# Fitting a helical minibinder to a bacterial heme-binding protein

The site on this bacterial heme-binding protein posed a mixed chemical problem. Leucine and isoleucine side chains lay among charged residues on two helical stretches, next to a loop containing glycines. A binder had to cover the nonpolar surface while leaving the polar groups either solvated or paired with partners.

Target sequence: MTEQKPLTRPAAKLTHAGALVALAAAVARAEEMGVPQNISIVDDGGNLLAFVRMDGAKLLSRETSLSKAISAASHRQPTSRLDPALELKLAIASGGRLTNLEGGFPIIIDGVCVGGIGVGSGKGSEDVDVAKAALAALGAQI

Starting minibinder, 63 residues: VDWDKLTLDEAIGVVAELASNPELHDYVMDLVFYLIKQFPDFRNASDKEKVELLRKAYEIATQ

This is the structural model for those sequences.
Amino acid sequence: MTEQKPLTRPAAKLTHAGALVALAAAVARAEEMGVPQNISIVDDGGNLLAFVRMDGAKLLSRETSLSKAISAASHRQPTSRLDPALELKLAIASGGRLTNLEGGFPIIIDGVCVGGIGVGSGKGSEDVDVAKAALAALGAQI
Amino acid sequence: VDWDKLTLDEAIGVVAELASNPELHDYVMDLVFYLIKQFPDFRNASDKEKVELLRKAYEIATQ
Repeated sequence: MTEQKPLTRPAAKLTHAGALVALAAAVARAEEMGVPQNISIVDDGGNLLAFVRMDGAKLLSRETSLSKAISAASHRQPTSRLDPALELKLAIASGGRLTNLEGGFPIIIDGVCVGGIGVGSGKGSEDVDVAKAALAALGAQI
Repeated sequence: VDWDKLTLDEAIGVVAELASNPELHDYVMDLVFYLIKQFPDFRNASDKEKVELLRKAYEIATQ
């Protein structure tokens, strides 16, 4: 006789309070660096939990900060560069929903991906630095 | 470049060459994402419309 598997399981979810902690840490780091940023934080389903456009952040990177967060949460990996032709093909094929631009990180707490953060407006290395500050504030995997 | 004669793959190649410049890469990609967001119903865009979108990104980035 085969035991019946449960139809549901408990799951950790990133709260809006956790998202706001991460957002505040990212803003503080971006201020220290003097590089205003767009910062998006999403849950594990890619739903927006928190967003800020810092004064002086580039308007164009608003959309890419969200796409970085969603991509990182979806792939459970930091967003990383690809060959530019492949980056463009992916952007066109996904209708802009997925990206390989640096600055996206999965939010992994106790081995569970609970969301993603996306940072944009700076150089790739600056975006990454800000994202890592947010992860550190959550005690998330870096 | 004669954009009216380009296929989508060729247009991607033209913009990719521009995006291969590290000083322009993030700007070019941000422009492409912005223009895609502004396009009504992009999933139904023709190849010609996608080429025109890439042309716009290229022209803005090279001005």

All structures were predicted, and every change in binding was calculated from them rather than measured. Each mutant was made from the template, meaning the best design so far, and compared with it.

## The face around target Leu88

Mutant 1 combined A16Y and L31F. The binder's Ala16, in helix 1, had rested against target Pro84 and Ala85, and its Leu31, in helix 2, against target Leu60. Predicted binding was weaker. Both rings kept the old partners, but binder Tyr27 lost target Leu60 and binder Phe33 lost target Leu98, suggesting that the added bulk shifted the fit.

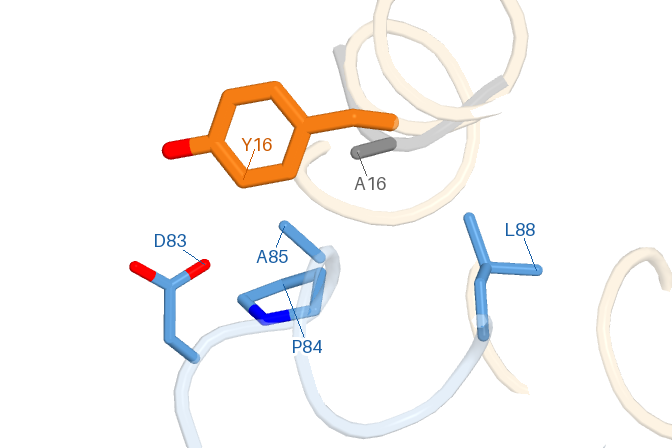
A16Y, with the old side chain gray, the new one orange, and target Asp83, Pro84, Ala85 and Leu88 blue. Here and below, any dashes link polar atoms that lie close in one sampled model; some don't hold up in repeat predictions, and the text doesn't count them.

Mutant 2 carried H25Q, M29K and L54V. The binder's His25 had hydrogen-bonded to target Arg81 and Glu87, Met29 had lain against target Glu87, Leu88 and Leu101, and Leu54, in helix 3, had touched target Ile92. The calculation strongly disfavored the set. No reliable pose emerged, so the cause was uncertain, though placing a lysine charge between leucines was plausibly costly.

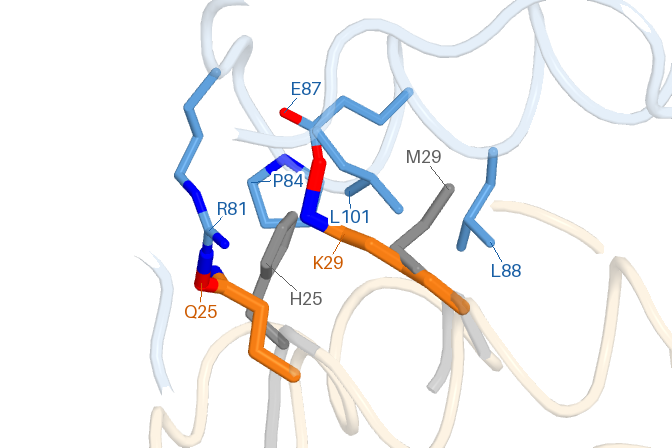
M29K and H25Q near target Arg81, Glu87, Leu88 and Leu101.

In mutant 3, V15W and Y27V replaced residues touching target Leu88 and Leu60, respectively, while M29Y replaced the methionine beside target Leu88 and Leu101. Predicted binding was much weaker. Tyr29 hydrogen-bonded to target Thr99 and the Asn100 backbone but left Leu88, which the new tryptophan only grazed. Binder Val27 had no lasting partner. The new polar contacts apparently could not repay the lost nonpolar packing.

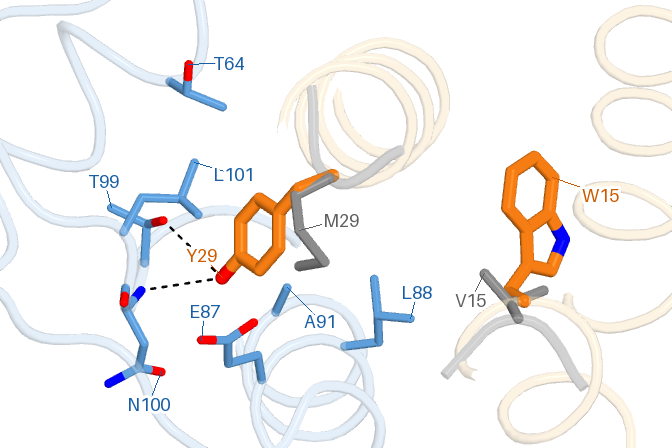
M29Y and V15W with target Glu87, Leu88, Thr99, Asn100 and Leu101.

Mutant 4 paired H25D, at the partner of target Arg81 and Glu87, with L54Y, at a leucine touching target Ile92. It was heavily disfavored by the calculation. Asp25 formed a salt bridge with target Arg81, and Tyr54 hydrogen-bonded to the target's Leu88 backbone. However, binder Ile12 lost target Ile92, perhaps because the tyrosine crowded that nonpolar cluster.

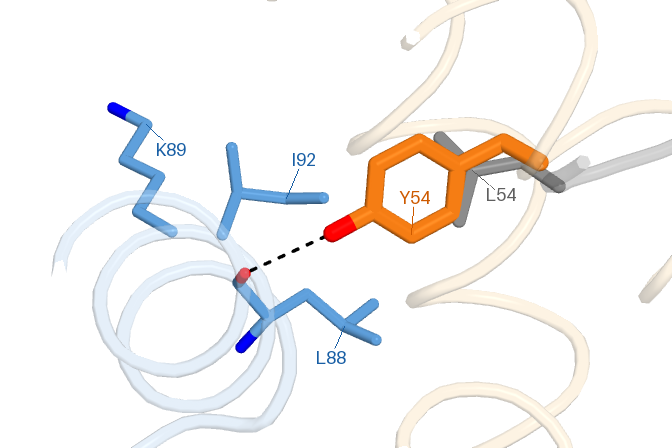
L54Y beside target Leu88, Lys89 and Ile92.

## Helix 2 and the target's loops

Mutant 5 introduced V15K, A16D and F33I. The binder's Val15 had touched target Leu88, and Ala16 target Pro84 and Ala85, while Phe33 had nestled among target Thr64, Ala91, Gly96, Leu98 and Thr99. Predicted binding weakened. Lys15 kept its partner, Asp16 only brushed target Pro84, and Ile33 retained target Thr64 and Gly96. Charges against a nonpolar patch may have hurt, but their effect was not separated from the isoleucine's.

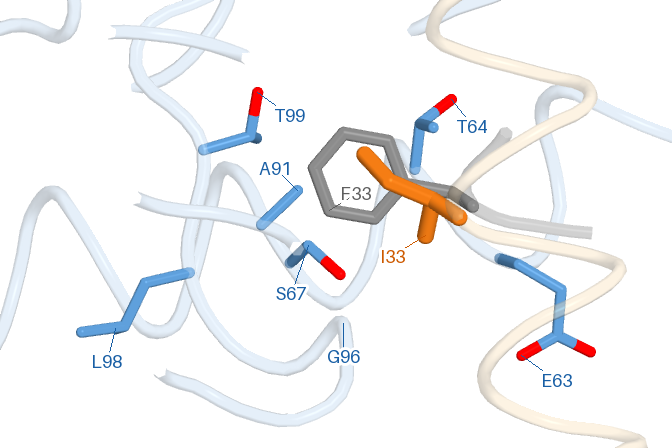
F33I among target Thr64, Ala91, Gly96, Leu98 and Thr99.

Mutant 6 joined D26E to M29A. The binder's Asp26 had skimmed target Gly122, Lys123 and Gly124, and Met29 had covered target Glu87, Leu88 and Leu101. The calculation disfavored the pair. Glu26 approached the like charge of target Asp127, and Ala29 reached only target Leu101, so both repulsion and lost packing were likely costs.

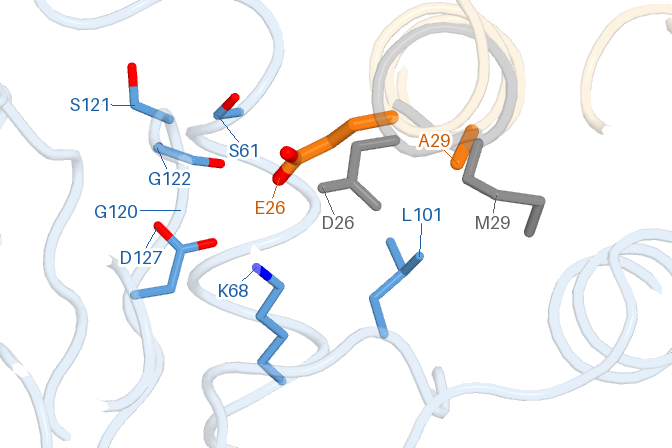
D26E and M29A with target Leu101, Gly122 and Asp127.

In mutant 7, H25Q replaced the histidine bonded to target Arg81 and Glu87, and F33D replaced the ring between target Thr64 and the Gly96 loop. Predicted binding was far weaker, and the binder could not be placed with confidence. A carboxylate in the ring's sheltered position would probably have paid heavily for shedding water.

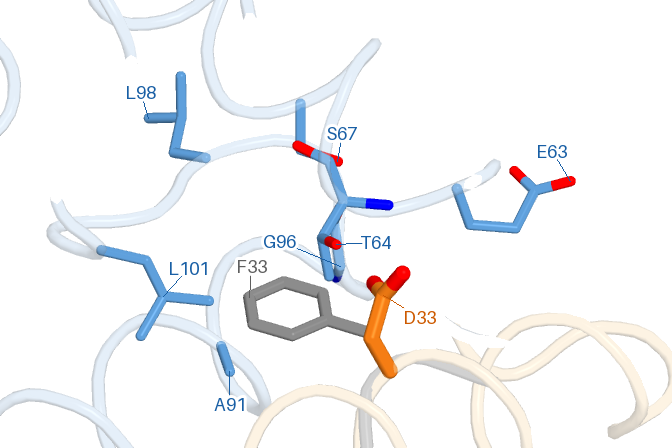
F33D, laid onto the template's pose, near target Thr64, Ala91, Gly96 and Leu98.

Mutant 8 contained I36H and L54W. Both original residues had touched target Ile92, and the binder's Ile36 had also met target Ala91 and Gly95. This pair was strongly disfavored by the calculation. There was no dependable pose to explain why, though two rings may have fitted poorly around the target's isoleucine.

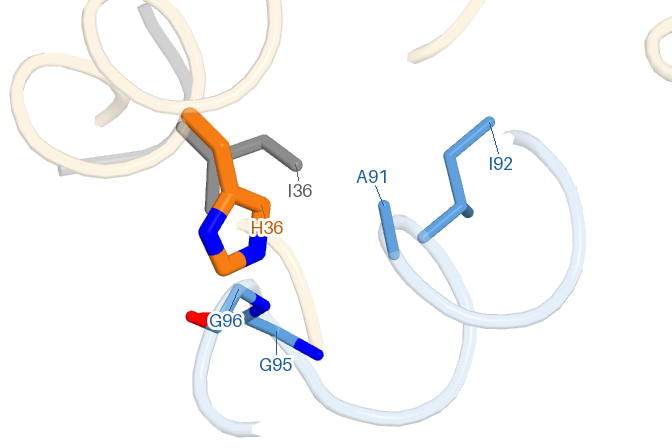
I36H, laid onto the template's pose, with target Ala91, Ile92, Gly95 and Gly96.

Mutant 9 carried D30E and F33Y. The binder's Asp30 had touched target Leu60 and Ser61 and hydrogen-bonded to Thr64, while its Phe33 had lain against target Thr64, Ala91 and the Gly96 loop. Predicted binding was stronger, and this mutant became the template. Tyr33 preserved the ring's packing and added hydrogen bonds to target Thr99 and the Leu98 backbone, whereas Glu30 lost the bond to target Thr64. The well-paired hydroxyl was a plausible benefit, although neither substitution was tested alone.

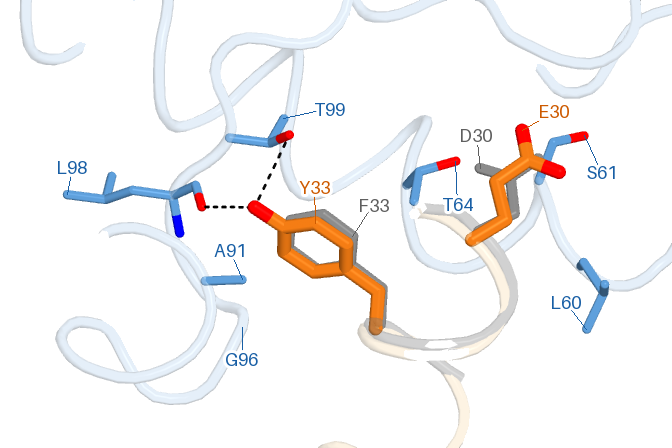
F33Y and D30E with target Leu60, Ser61, Thr64, Leu98 and Thr99.

## The edge at target Pro84

Mutant 10 made A16L and A19G in helix 1. Ala16 had sat against target Pro84 and Ala85, and Ala19 had just reached the proline. Predicted binding fell sharply. Leu16 gained target Leu88, but Gly19 made no steady contact, binder Ile12 lost target Ala85, and binder His25 lost target Arg81. The leucine may have wedged the surfaces apart, and glycine may have loosened the helix.

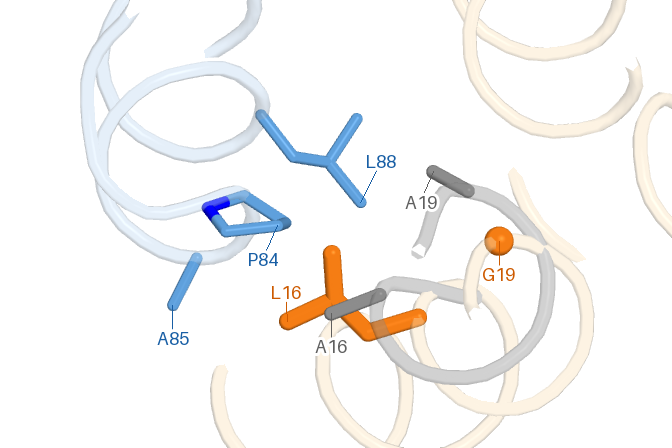
A16L and A19G opposite target Pro84, Ala85 and Leu88.

Mutant 11 combined A16I, Y27W and F42A. The alanine had faced target Pro84 and Ala85, the tyrosine target Leu60, and the phenylalanine, from a binder loop, target Ile92 and Gly95. The calculation disfavored it by a wide margin and gave no trustworthy pose. Crowding at binder position 16 and a gap at 42 were possible causes.

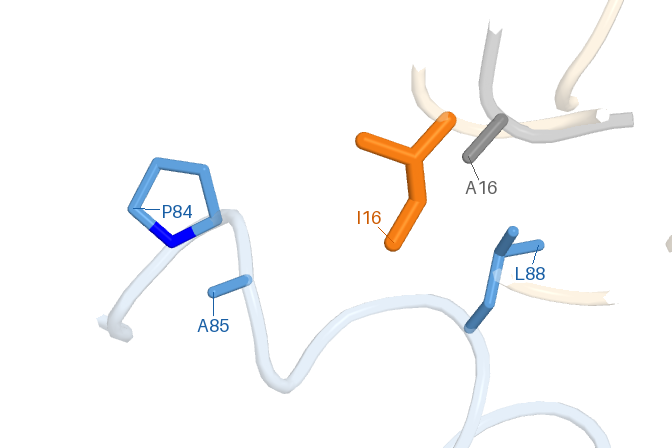
A16I beside target Pro84, Ala85 and Leu88.

Mutant 12 introduced S20D, M29F and K50L. The binder's Ser20 had grazed target Pro84, Met29 had covered target Glu87, Leu88 and Leu101, and Lys50 had leaned on target Ile92. Predicted binding was weaker. All three positions kept their partners, and Phe29 added target Pro84. Elsewhere, binder Tyr33 lost its packing and hydrogen bond with target Leu98, and binder Leu54 lost target Ile92, which may have outweighed that gain.

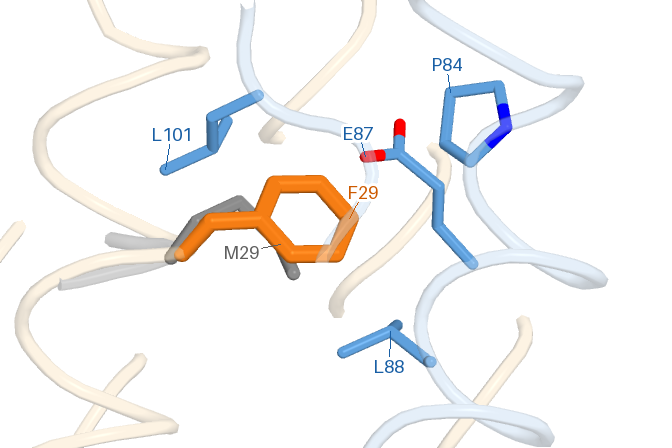
M29F among target Pro84, Glu87, Leu88 and Leu101.

## Along helix 2, between target Arg81 and Glu63

Mutant 13 carried Y34S, I36E and K37R. The binder's Tyr34 had touched target Leu60, Ile36 target Ala91 and Gly95, and Lys37 target Glu63. Predicted binding was about the same, so the template stayed. Ser34 scarcely reached its partner, Arg37 kept target Glu63, and Glu36 hydrogen-bonded to the target backbone at Ile92 and Gly96. Polar gains seemed to balance packing losses.

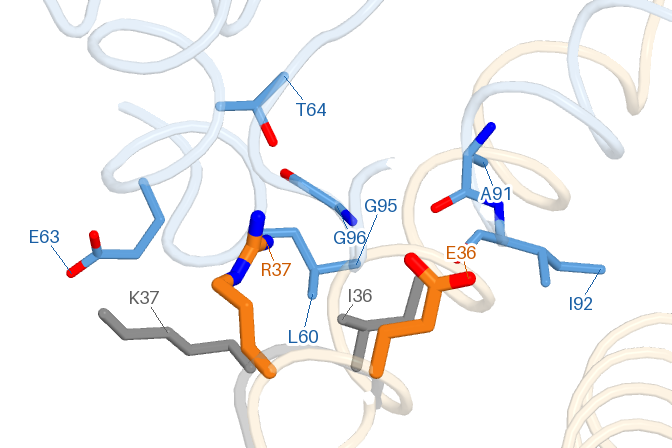
I36E and K37R with target Glu63, Ala91, Ile92, Gly95 and Gly96.

Mutant 14 brought together H25S, Y34H and K37R. The histidine had bonded to target Arg81 and Glu87, the tyrosine had touched target Leu60, and the lysine target Glu63. The calculation favored this set, and all three substitutions were carried forward. Ser25 kept a hydrogen bond to target Arg81, His34 added one to target Glu63, and Arg37 stayed against that glutamate. Binder Asp26 gained a salt bridge with target Arg81, although binder Tyr33 lost target Gly96 and Leu98. The new polar pairings may have helped together, but that salt bridge alone was insufficient, having also appeared in mutants 4 and 10.

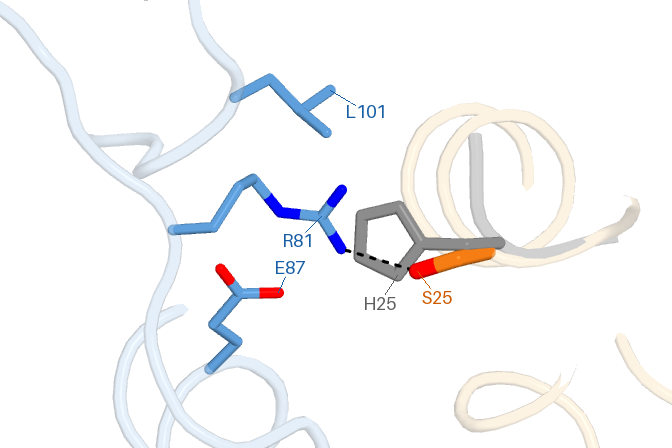
H25S near target Arg81, Glu87 and Leu101.

Mutant 15 made Y33I and the reversion H34Y. The binder's Tyr33 had touched target Thr64, Ala91 and Leu101 and bonded to Thr99, while its His34 had touched target Leu60 and bonded to Glu63. Predicted binding strengthened, giving a new template. Ile33 fitted against target Thr64, Gly96 and Thr99, and Tyr34 spread across target Leu59, Leu60 and Glu63. Binder Ile36 and Arg37 reached target Gly96, and the arginine formed a salt bridge with target Glu63. The smaller residue at 33 may have let helix 2 settle closer. Isoleucine had also appeared there in the disfavored mutant 5, a reminder that a combination's outcome need not apply to each substitution in it.

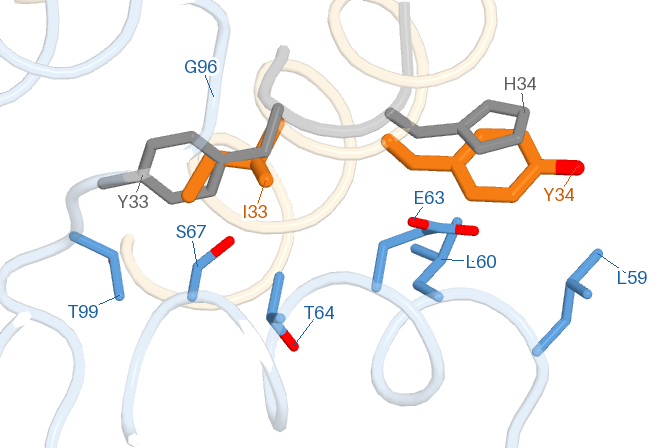
Y33I and H34Y with target Leu59, Leu60, Glu63, Thr64, Gly96 and Thr99.

Mutant 16 contained M29F, E30D and E59D. The binder's Met29 had covered target Glu87, Leu88 and Leu101, and its Glu30 had touched target Leu60 and, in this template, bonded to Thr64. Binder Glu59 had no regular partner. Computed binding was essentially unchanged, and the template was kept. Phe29 added target Pro84, Asp30 preserved the glutamate's contacts, and Asp59 stayed free of the target, consistent with substitutions that conserved the local chemistry.

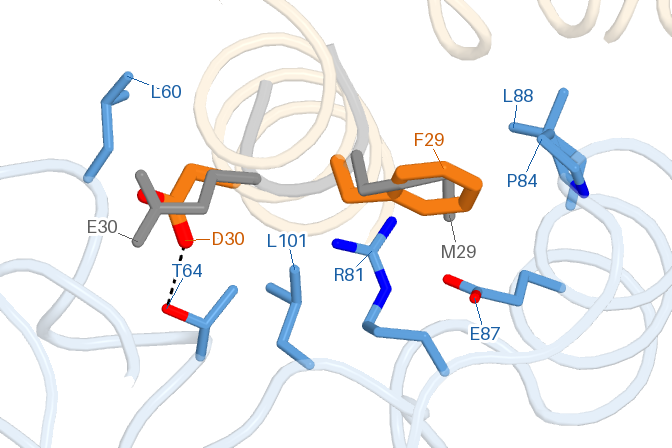
M29F and E30D with target Leu60, Thr64, Pro84, Leu88 and Leu101.

Mutant 17 paired E30T with I33W. The glutamate had touched target Leu60 and bonded to Thr64, and the isoleucine had met target Thr64, Gly96 and Thr99. Predicted binding was much weaker. Trp33 hydrogen-bonded to target Ser67 and the Gly96 backbone, but Thr30 lost target Thr64. Binder Asp26 and Met29 both lost target Leu101, and binder Tyr27 lost target Leu60, as if the large indole had levered that end of helix 2 away.

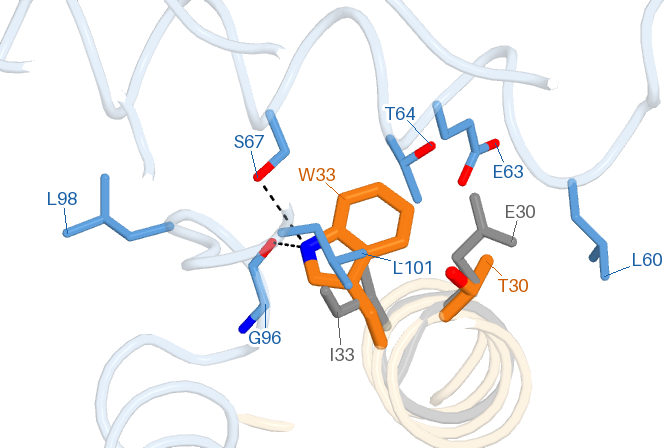
I33W and E30T with target Leu60, Glu63, Thr64, Ser67 and Gly96.

## The whole interface

The best design was mutant 15, which differed from the start by H25S, D30E, F33I and K37R. Its predicted binding was far stronger than the starting design's, and its interface was modelled with confidence.

Final sequence: VDWDKLTLDEAIGVVAELASNPELSDYVMELVIYLIRQFPDFRNASDKEKVELLRKAYEIATQ

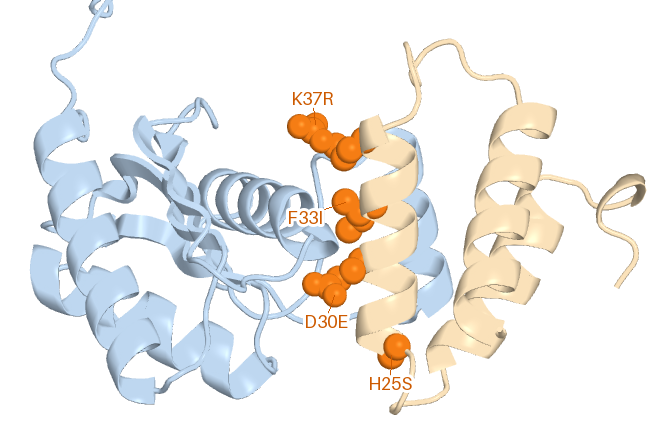
The final complex, with the target pale blue, the binder pale orange, and side chains that differ from the start as orange spheres.

The predictions favored a binder that covered target Leu88 and Ile92 with nonpolar side chains, supplied by binder Ile12, Val15, Met29, Val32, Ile36, Phe42 and Leu54. Alanine suited binder position 16, opposite target Pro84, since every mutant with a larger residue there was disfavored. Methionine suited position 29, with phenylalanine tolerated in one setting. Position 33 accepted tyrosine or isoleucine against the target's Gly96 loop, and the best combination placed isoleucine beside a Tyr34 covering target Leu59 and Leu60.

Around this core, the calculation favored matched polar partners: binder Ser25 and Asp26 for target Arg81, an acidic residue at 30 for target Thr64, and Arg37 for target Glu63. It disfavored mutants with lysine, alanine or tyrosine at 29, aspartate or tryptophan at 33, or any tested replacement of binder Val15 or Leu54. Because substitutions always came in groups, these preferences remained inferences. In the predictions, new hydrogen bonds and salt bridges often failed to rescue a mutant that disturbed the nonpolar packing.